# Nanobody variants against carboxymuconolactone decarboxylase

Target, carboxymuconolactone decarboxylase: MTLVGGNSRQKGTKKPFRLKEPRLAPLTEAQWSEEQIKLLAPFKDEDGKVLNVIATLARHPKLFEHFMTFALYILQEQTLPARDREILILRIGWLCQAEYEFGQHTLAGKSVGLTDEEILRITKGPDEPGWSAFDAALIRAVDEFYYDAIISDATWKVLSERYNEHQLMDVIFTVGDYNLVSWALNSCGVQLEKGVPGFPEGSKK

Starting nanobody: QLQLVESGGGLVQAGGSMRLSCAASRNTSNYFVGWHRQAPGKQRELVAKIFGIFTFYADSVKGRFTISRDNTKNTVYLQMNSLKVEDTAVYYCAANSFLGFNEYWGQGTQVTVSS

Predicted starting complex, target first:
């Protein structure tokens, strides 16, 4: 086995187990404490419903409050273009096989201009034809974080030709945030809401 | 379908205070609502946003500006204290859903800080 970038990775990873029902079920509104009512109020949609991931994480209200401060920065205040952010999130969600994350961010990605063709291409990887050099480097950075826990000099160089220091740091923390979210989604067994698409037809699995 | 109307702008002397209001045409309790500004020759920048208990401020305004919300009036406020000439800009109200991004914009209100 040849080491690349330090610690070796397990060769030939098997298809990972995924829960088909919640291990930690999303809270229903009847279950909310006074603290959870205040925290969850803004997350209600027009029908009064809260996303399953939000209702699951709120089971731990103190963690939820601290984590959501960071997560809301990544979603709303960070320095990357929204399209680039969604490419990163979709790629790490695919690599982690977090169908909930991928499905919800399919919707978010389309709202910022990603096409169905681009979303499928994200599942194929950075060497799939059709990517610009920069977009391929975004996808490659995610793969390098996931497999090597470090971005390579070559990928860093391509990204840094366009991105400043804050944007480069936001790449790292966006991928890291959604890797962490993928662990939580998969381990708690968070299921997609009705009508939210899963992985695209034709994706590699 | 969501309409946002800013008010409260105008002329103020440096060191002074001003409060901007953003009235929404319907309930925005499940929206990020906030303020961006654009000075002449510069790009539009975030000033402050509010979403439930969560608030976000640009570094340039922390400690001087306070964002708040009155859901009974569907209105978000920006209290601007210790105003500086560099705060001169058109201030825009913007709103977006939880996973959205700046989906709705007001027409803007001019704030001019004179020395």
């Amino acid at each position: 086995m040849t080491l690349v970038g330090g610690n070796s990775r397990q060769k030939g990873t098997k298809k990972p187990f995924r829960l088909k029902e919640p291990r930690l079920a999303p809270l229903t509104e009847a279950q909310w404490s006074e603290e959870q009512i205040k925290l969850l109020a803004p997350f209600k949609d027009e029908d009064g419903k809260v996303l399953n991931v939000i209702a699951t994480l709120a089971r731990h209200p103190k963690l939820f409050e601290h984590f959501m401060t960071f997560a809301l920065y990544i979603l709303q205040e960070q320095t990357l273009p929204a399209r680039d952010r969604e490419i990163l999130i979709l790629r790490i969600g695919w690599l982690c096989q977090a169908e909930y994350e991928f499905g919800q961010h399919t919707l978010a990605g389309k709202s910022v201009g990603l096409t169905d063709e681009e979303i499928l291409r994200i599942t194929k990887g950075p060497d799939e034809p059709g990517w610009s050099a920069f977009d391929a480097a975004l996808i490659r950075a995610v793969d390098e974080f996931y497999y090597d826990a470090i971005i390579s000099d070559a990928t860093w160089k391509v990204l840094s030709e366009r991105y400043n220091e804050h944007q480069l740091m936001d790449v790292i923390f966006t991928v890291g945030d959604y890797n962490l979210v993928s662990w939580a989604l998969n381990s708690c067994g968070v299921q997609l809401e009705k009508g939210v698409p899963g992985f695209p037809e034709g994706s590699k699995k | 379908q969501l309409q946002l109307v800013e008010s409260g702008g105008g002329l103020v002397q440096a060191g002074g205070s001003m409060r901007l209001s953003c009235a929404a045409s319907r309930n925005t309790s499940n929206y990020f609502v906030g303020w961006h500004r654009q000075a002449p020759g510069k790009q539009r920048e975030l000033v402050a946003k509010i979403f439930g208990i969560f608030t976000f401020y640009a570094d340039s305004v922390k400690g001087r500006f306070t964002i708040s919300r009155d859901n009974t009036k569907n209105t978000v406020y920006l209290q601007m204290n210790s105003l500086k000439v560099e705060d001169t800009a058109v201030y825009y109200c913007a709103a977006n859903s939880f996973l959205g991004f700046n989906e709705y914009w007001g027409q803007g209100t001019q704030v001019t800080v004179s020395s």

The site is mostly helical. Target Phe43, Met68, Leu72 and Leu75 form a hydrophobic surface, with polar Glu46, Glu65, Gln76 and Glu77 nearby. Numbering is sequential along each chain and follows no antibody scheme. All structures and effects are computed, not measured by experiment.

## CDR3 near target Gln76, and the CDR2 face

Trial 1 makes Asn96Lys and Ser97Lys in CDR3, and predicted affinity is higher than at the start. Binder position 96 gives up its hydrogen bond to target Gln76. Position 97, which only grazed that glutamine, now forms a salt bridge with target Glu46, plausibly outweighing the loss. Both replacements carry forward.

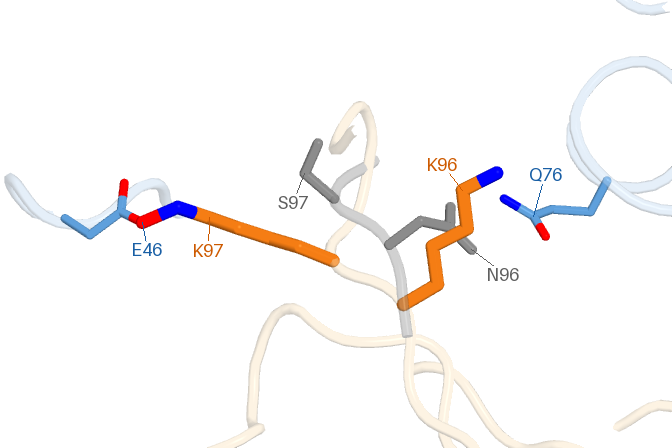
Asn96Lys and Ser97Lys with target Glu46 and Gln76; old side chains are gray, new ones orange and target residues blue. Only one of the repeated predictions is pictured each time, with dashes for its possible hydrogen bonds; the text goes by what most predictions agree on, which may be fewer bonds.

Trial 2 pairs Phe56Ile in CDR2 with Lys96Asn and is expected to reduce affinity relative to the best design so far. The hydrogen bond to target Gln76 returns, but isoleucine touches only target Glu77, where the larger ring also reached Leu72. Binder Phe51 loses that leucine too.

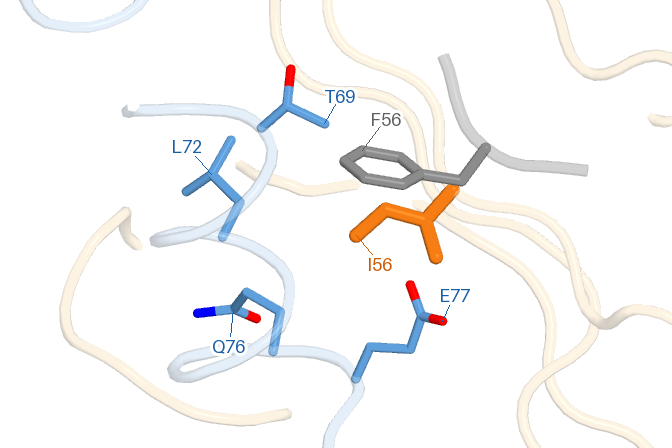
Phe56Ile with target Leu72, Gln76 and Glu77.

With Ile53Lys and Phe54Tyr in CDR2, trial 3 has lower predicted affinity. Binder Lys53 gains a salt bridge to target Glu65 but leaves target Leu39, while the tyrosine loses target Phe43 and Glu65. The added polarity seems a poor trade for hydrophobic packing, though neither replacement is tested alone.

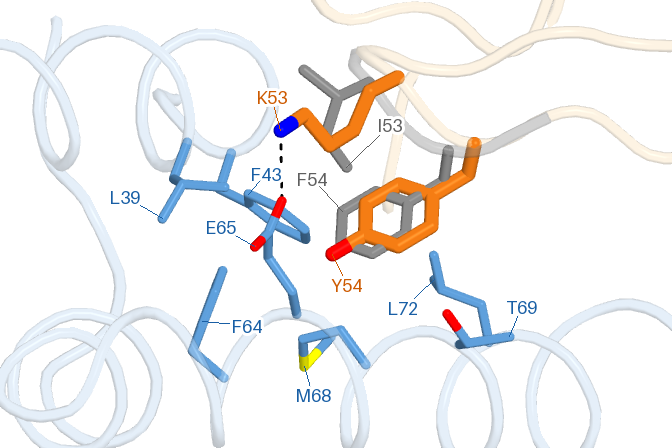
Ile53Lys and Phe54Tyr with target Leu39, Phe43, Glu65 and Met68.

Trial 4 makes Lys96Asn alone; predicted affinity is essentially unchanged, so the lysine stays. Restoring the hydrogen bond to target Gln76 apparently adds little. This points to Ser97Lys as the useful replacement in trial 1 and Phe56Ile as the costly one in trial 2.

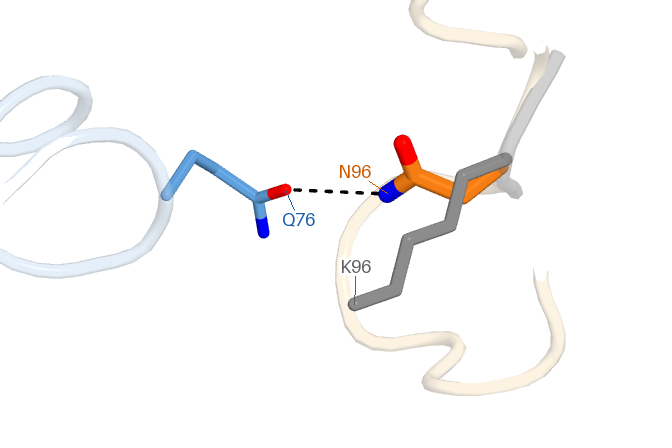
Lys96Asn with target Gln76.

Trial 5 combines Lys96Asn with Gly100Asn, also in CDR3, and is expected to enhance affinity. Binder Asn96 again bonds to target Gln76, and Asn100 brushes target Ser111 where glycine had no lasting contact. Binder Phe98 gains packing against target Leu51, Ile54 and Met68. Given trial 4, Asn100 probably makes the difference, perhaps by restraining a flexible loop. Both replacements are kept.

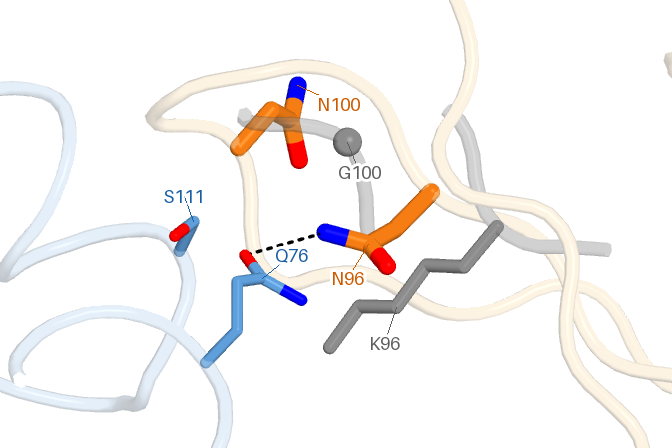
Lys96Asn and Gly100Asn with target Gln76 and Ser111.

## The loops over the hydrophobic surface

Trial 6 introduces Gly52Lys and Phe54Met in CDR2, and predicted affinity is far lower. Beforehand, the glycine lies lightly against target Pro42 and the ring covers target Met68, Thr69 and Leu72. The variant cannot be placed reliably, so crowding by lysine and lost aromatic packing are only possible explanations.

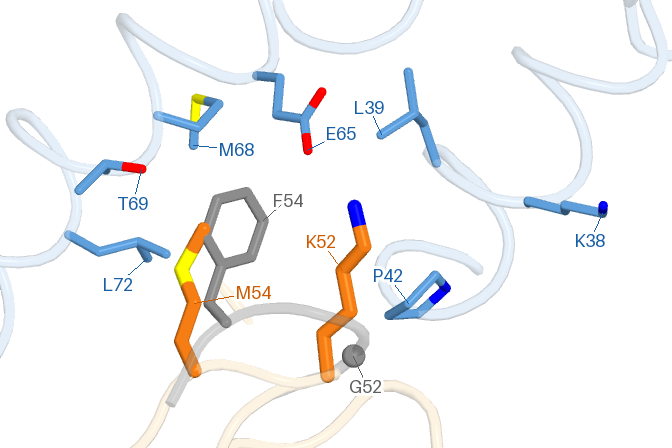
Gly52Lys and Phe54Met with target Pro42, Met68, Thr69 and Leu72.

In trial 7, Asn30Gly in CDR1 and Leu99Ile in CDR3 are expected to reduce affinity sharply. No dependable bound arrangement emerges. Glycine removes the side chain that hydrogen-bonds to the backbone of target Lys44, and isoleucine, branching nearer its backbone, may fit target Leu75 less well than leucine.

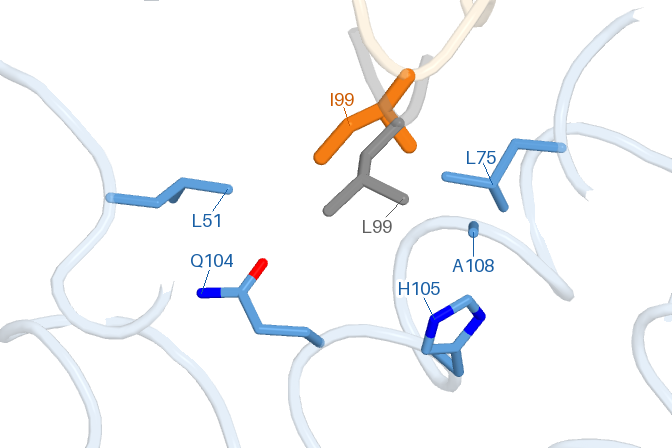
Leu99Ile with target Leu51, Leu75 and His105.

Trial 8 makes Ile53Leu and Leu99Lys, giving lower predicted affinity. Binder position 53 shifts from target Leu39 and Glu65 to Lys38, and position 99 from target Leu75 to Leu51. Binder Phe101 also loses its backbone hydrogen bond to target Ser111. Altered shape, added charge or both could be responsible.

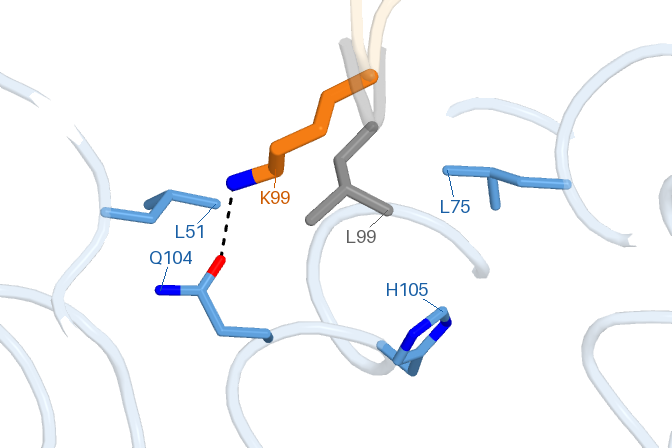
Leu99Lys with target Leu51, Leu75 and Gln104.

Predicted affinity is much lower with trial 9's Phe56Ala and Leu99His. Alanine loses target Leu72 and scarcely reaches Glu77, whose salt bridge with binder Lys49 disappears. Histidine meets target Leu51 instead of Leu75, which binder Phe98 also leaves. Thinner coverage of target Leu72 and Leu75 probably contributes.

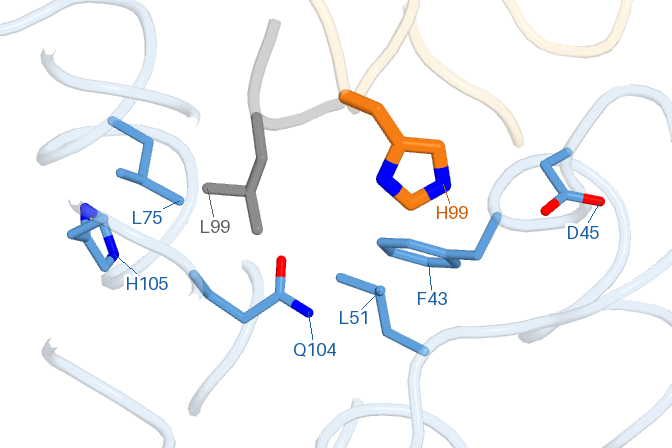
Leu99His with target Phe43, Leu51 and Leu75.

## CDR3 near target Ala108 and Ser111

Trial 10, Asn100Gly with Phe101Glu, is expected to reduce affinity. In the best design so far, binder Phe101 nestles among target Leu75, Arg85, Ala108 and Val112. Glutamate touches only target Ser111, and its charge probably suits this largely nonpolar pocket poorly. Glycine also gives up the light Ser111 contact and may loosen the loop.

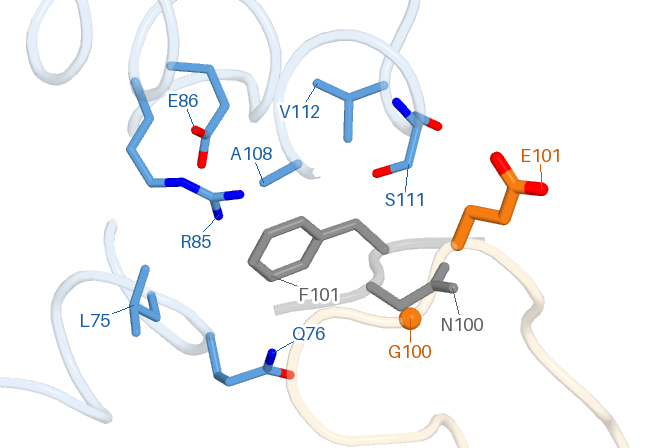
Asn100Gly and Phe101Glu with target Leu75, Arg85, Ser111 and Val112.

Trial 11 brings Asn96Gly and Phe101Pro, and predicted affinity falls steeply. Glycine drops the hydrogen bond to target Gln76, and proline lies against that glutamine instead of filling the pocket. Binder Leu99 loses target Leu75. Both replacements alter backbone flexibility and may reshape CDR3.

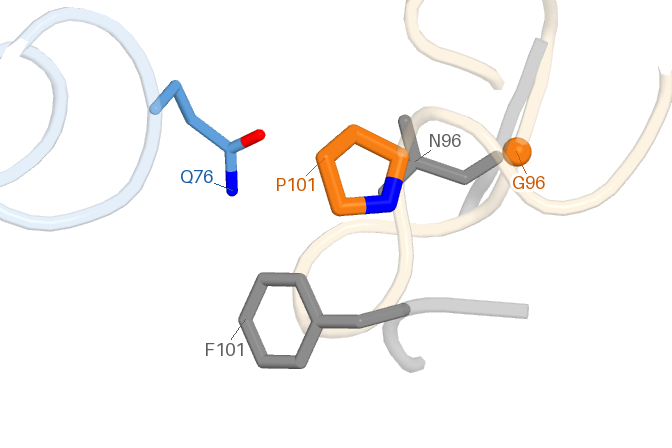
Asn96Gly and Phe101Pro with target Gln76, the old binder laid onto the new pose.

For trial 12, Phe51Pro in CDR2 accompanies Phe101Arg; predicted affinity is far lower. Proline keeps target Pro42 but loses Phe43 and Leu72. Arginine leaves the pocket to hydrogen-bond with target Gln104 and touch Leu107. New contacts, including a salt bridge from binder Arg26 to target Glu46, apparently cannot make up for the missing rings.

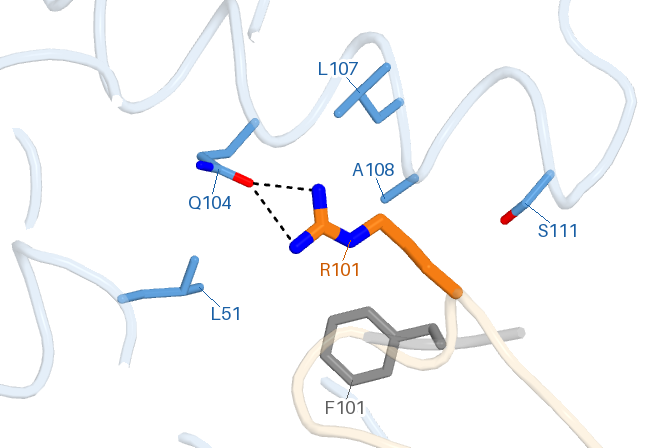
Phe101Arg with target Gln104, Leu107 and Ala108, the old binder laid onto the new pose.

## Around target Leu72, Gln76 and Glu77

Trial 13 tests Phe32Thr alone in CDR1, and predicted affinity is lower. Phenylalanine spans target Leu72 and Gln76. Threonine hydrogen-bonds to the glutamine but misses the leucine, and binder Asn96 loses its own bond to that glutamine. The binder seems to sacrifice hydrophobic contact for a rearrangement of hydrogen bonds.

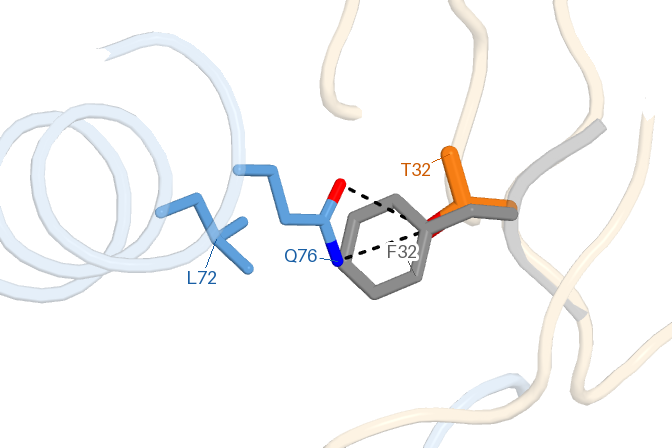
Phe32Thr with target Leu72 and Gln76.

Trial 14 joins Phe32His to Leu99Ile and is expected to reduce affinity greatly. Histidine retains target Gln76 but not Leu72, while isoleucine leaves target Leu75 and only skims His105 and Ala108. Leu99Ile also appears in trial 7, which casts suspicion on it without isolating it.

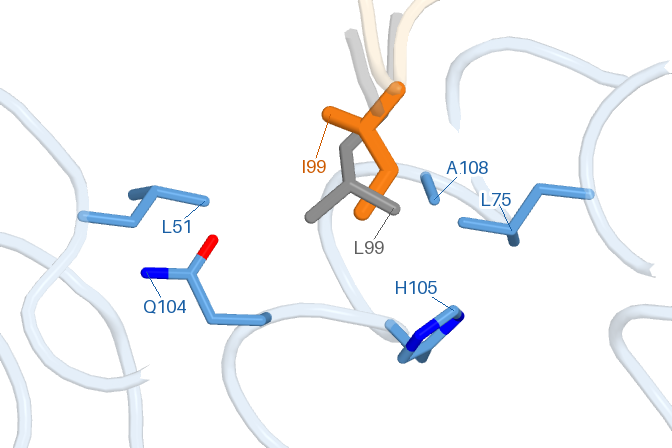
Leu99Ile with target Leu75, His105 and Ala108.

Trial 15 makes Lys49Tyr in CDR2, and predicted affinity is far higher. Lysine forms a salt bridge with target Glu77; tyrosine hydrogen-bonds to it and packs against both Glu77 and Gln76. The ring probably offers a broader surface while its hydroxyl keeps a polar link. Binder Arg26 gains a salt bridge to target Glu46, although binder Phe54, Phe56 and Phe98 each shed some packing. The replacement is kept.

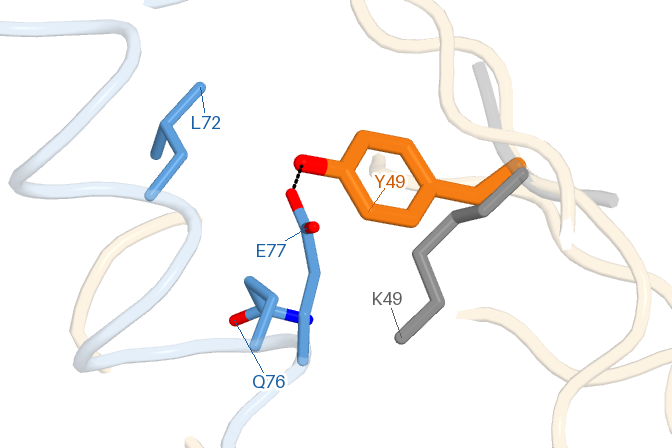
Lys49Tyr with target Leu72, Gln76 and Glu77.

## The whole interface

The best design overall comes from trial 15. It differs from the start by Lys49Tyr, Ser97Lys and Gly100Asn, and its predicted affinity is far higher.

Final nanobody: QLQLVESGGGLVQAGGSMRLSCAASRNTSNYFVGWHRQAPGKQRELVAYIFGIFTFYADSVKGRFTISRDNTKNTVYLQMNSLKVEDTAVYYCAANKFLNFNEYWGQGTQVTVSS

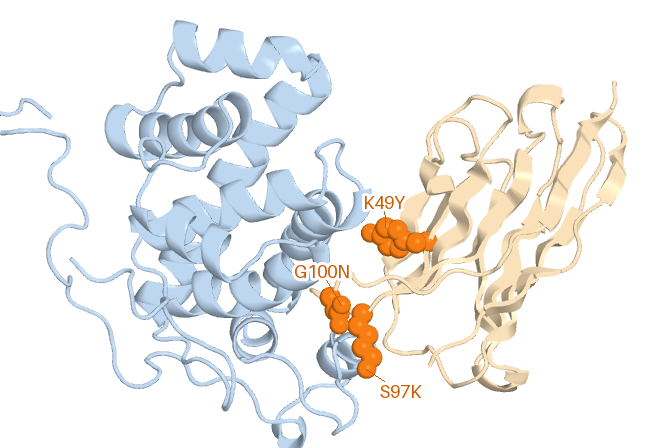
The final complex, target pale blue and binder pale orange, with side chains that differ from the start as orange spheres.

The predictions favor a binder with a broad aromatic face: Phe32, Phe51, Phe54 and Phe98 over the surface around target Phe43 and Leu72, Phe56 against target Glu77, and Phe101 in the pocket by target Ala108 and Val112. Binder Ile53 and Leu99 add aliphatic contacts with target Leu39 and Leu75, respectively.

At the polar rim, they favor tyrosine at binder position 49 facing target Gln76 and Glu77, lysine at 97 facing target Glu46, and asparagine over glycine at 100. Binder Asn30 and Asn96 supply hydrogen bonds, though lysine does about as well at 96 where directly compared.

The predictions argue against shrinking the aromatic side chains, putting charge or proline at hydrophobic positions, and treating leucine and isoleucine as interchangeable. Most of these cautions rest on paired replacements, so each position's share remains uncertain.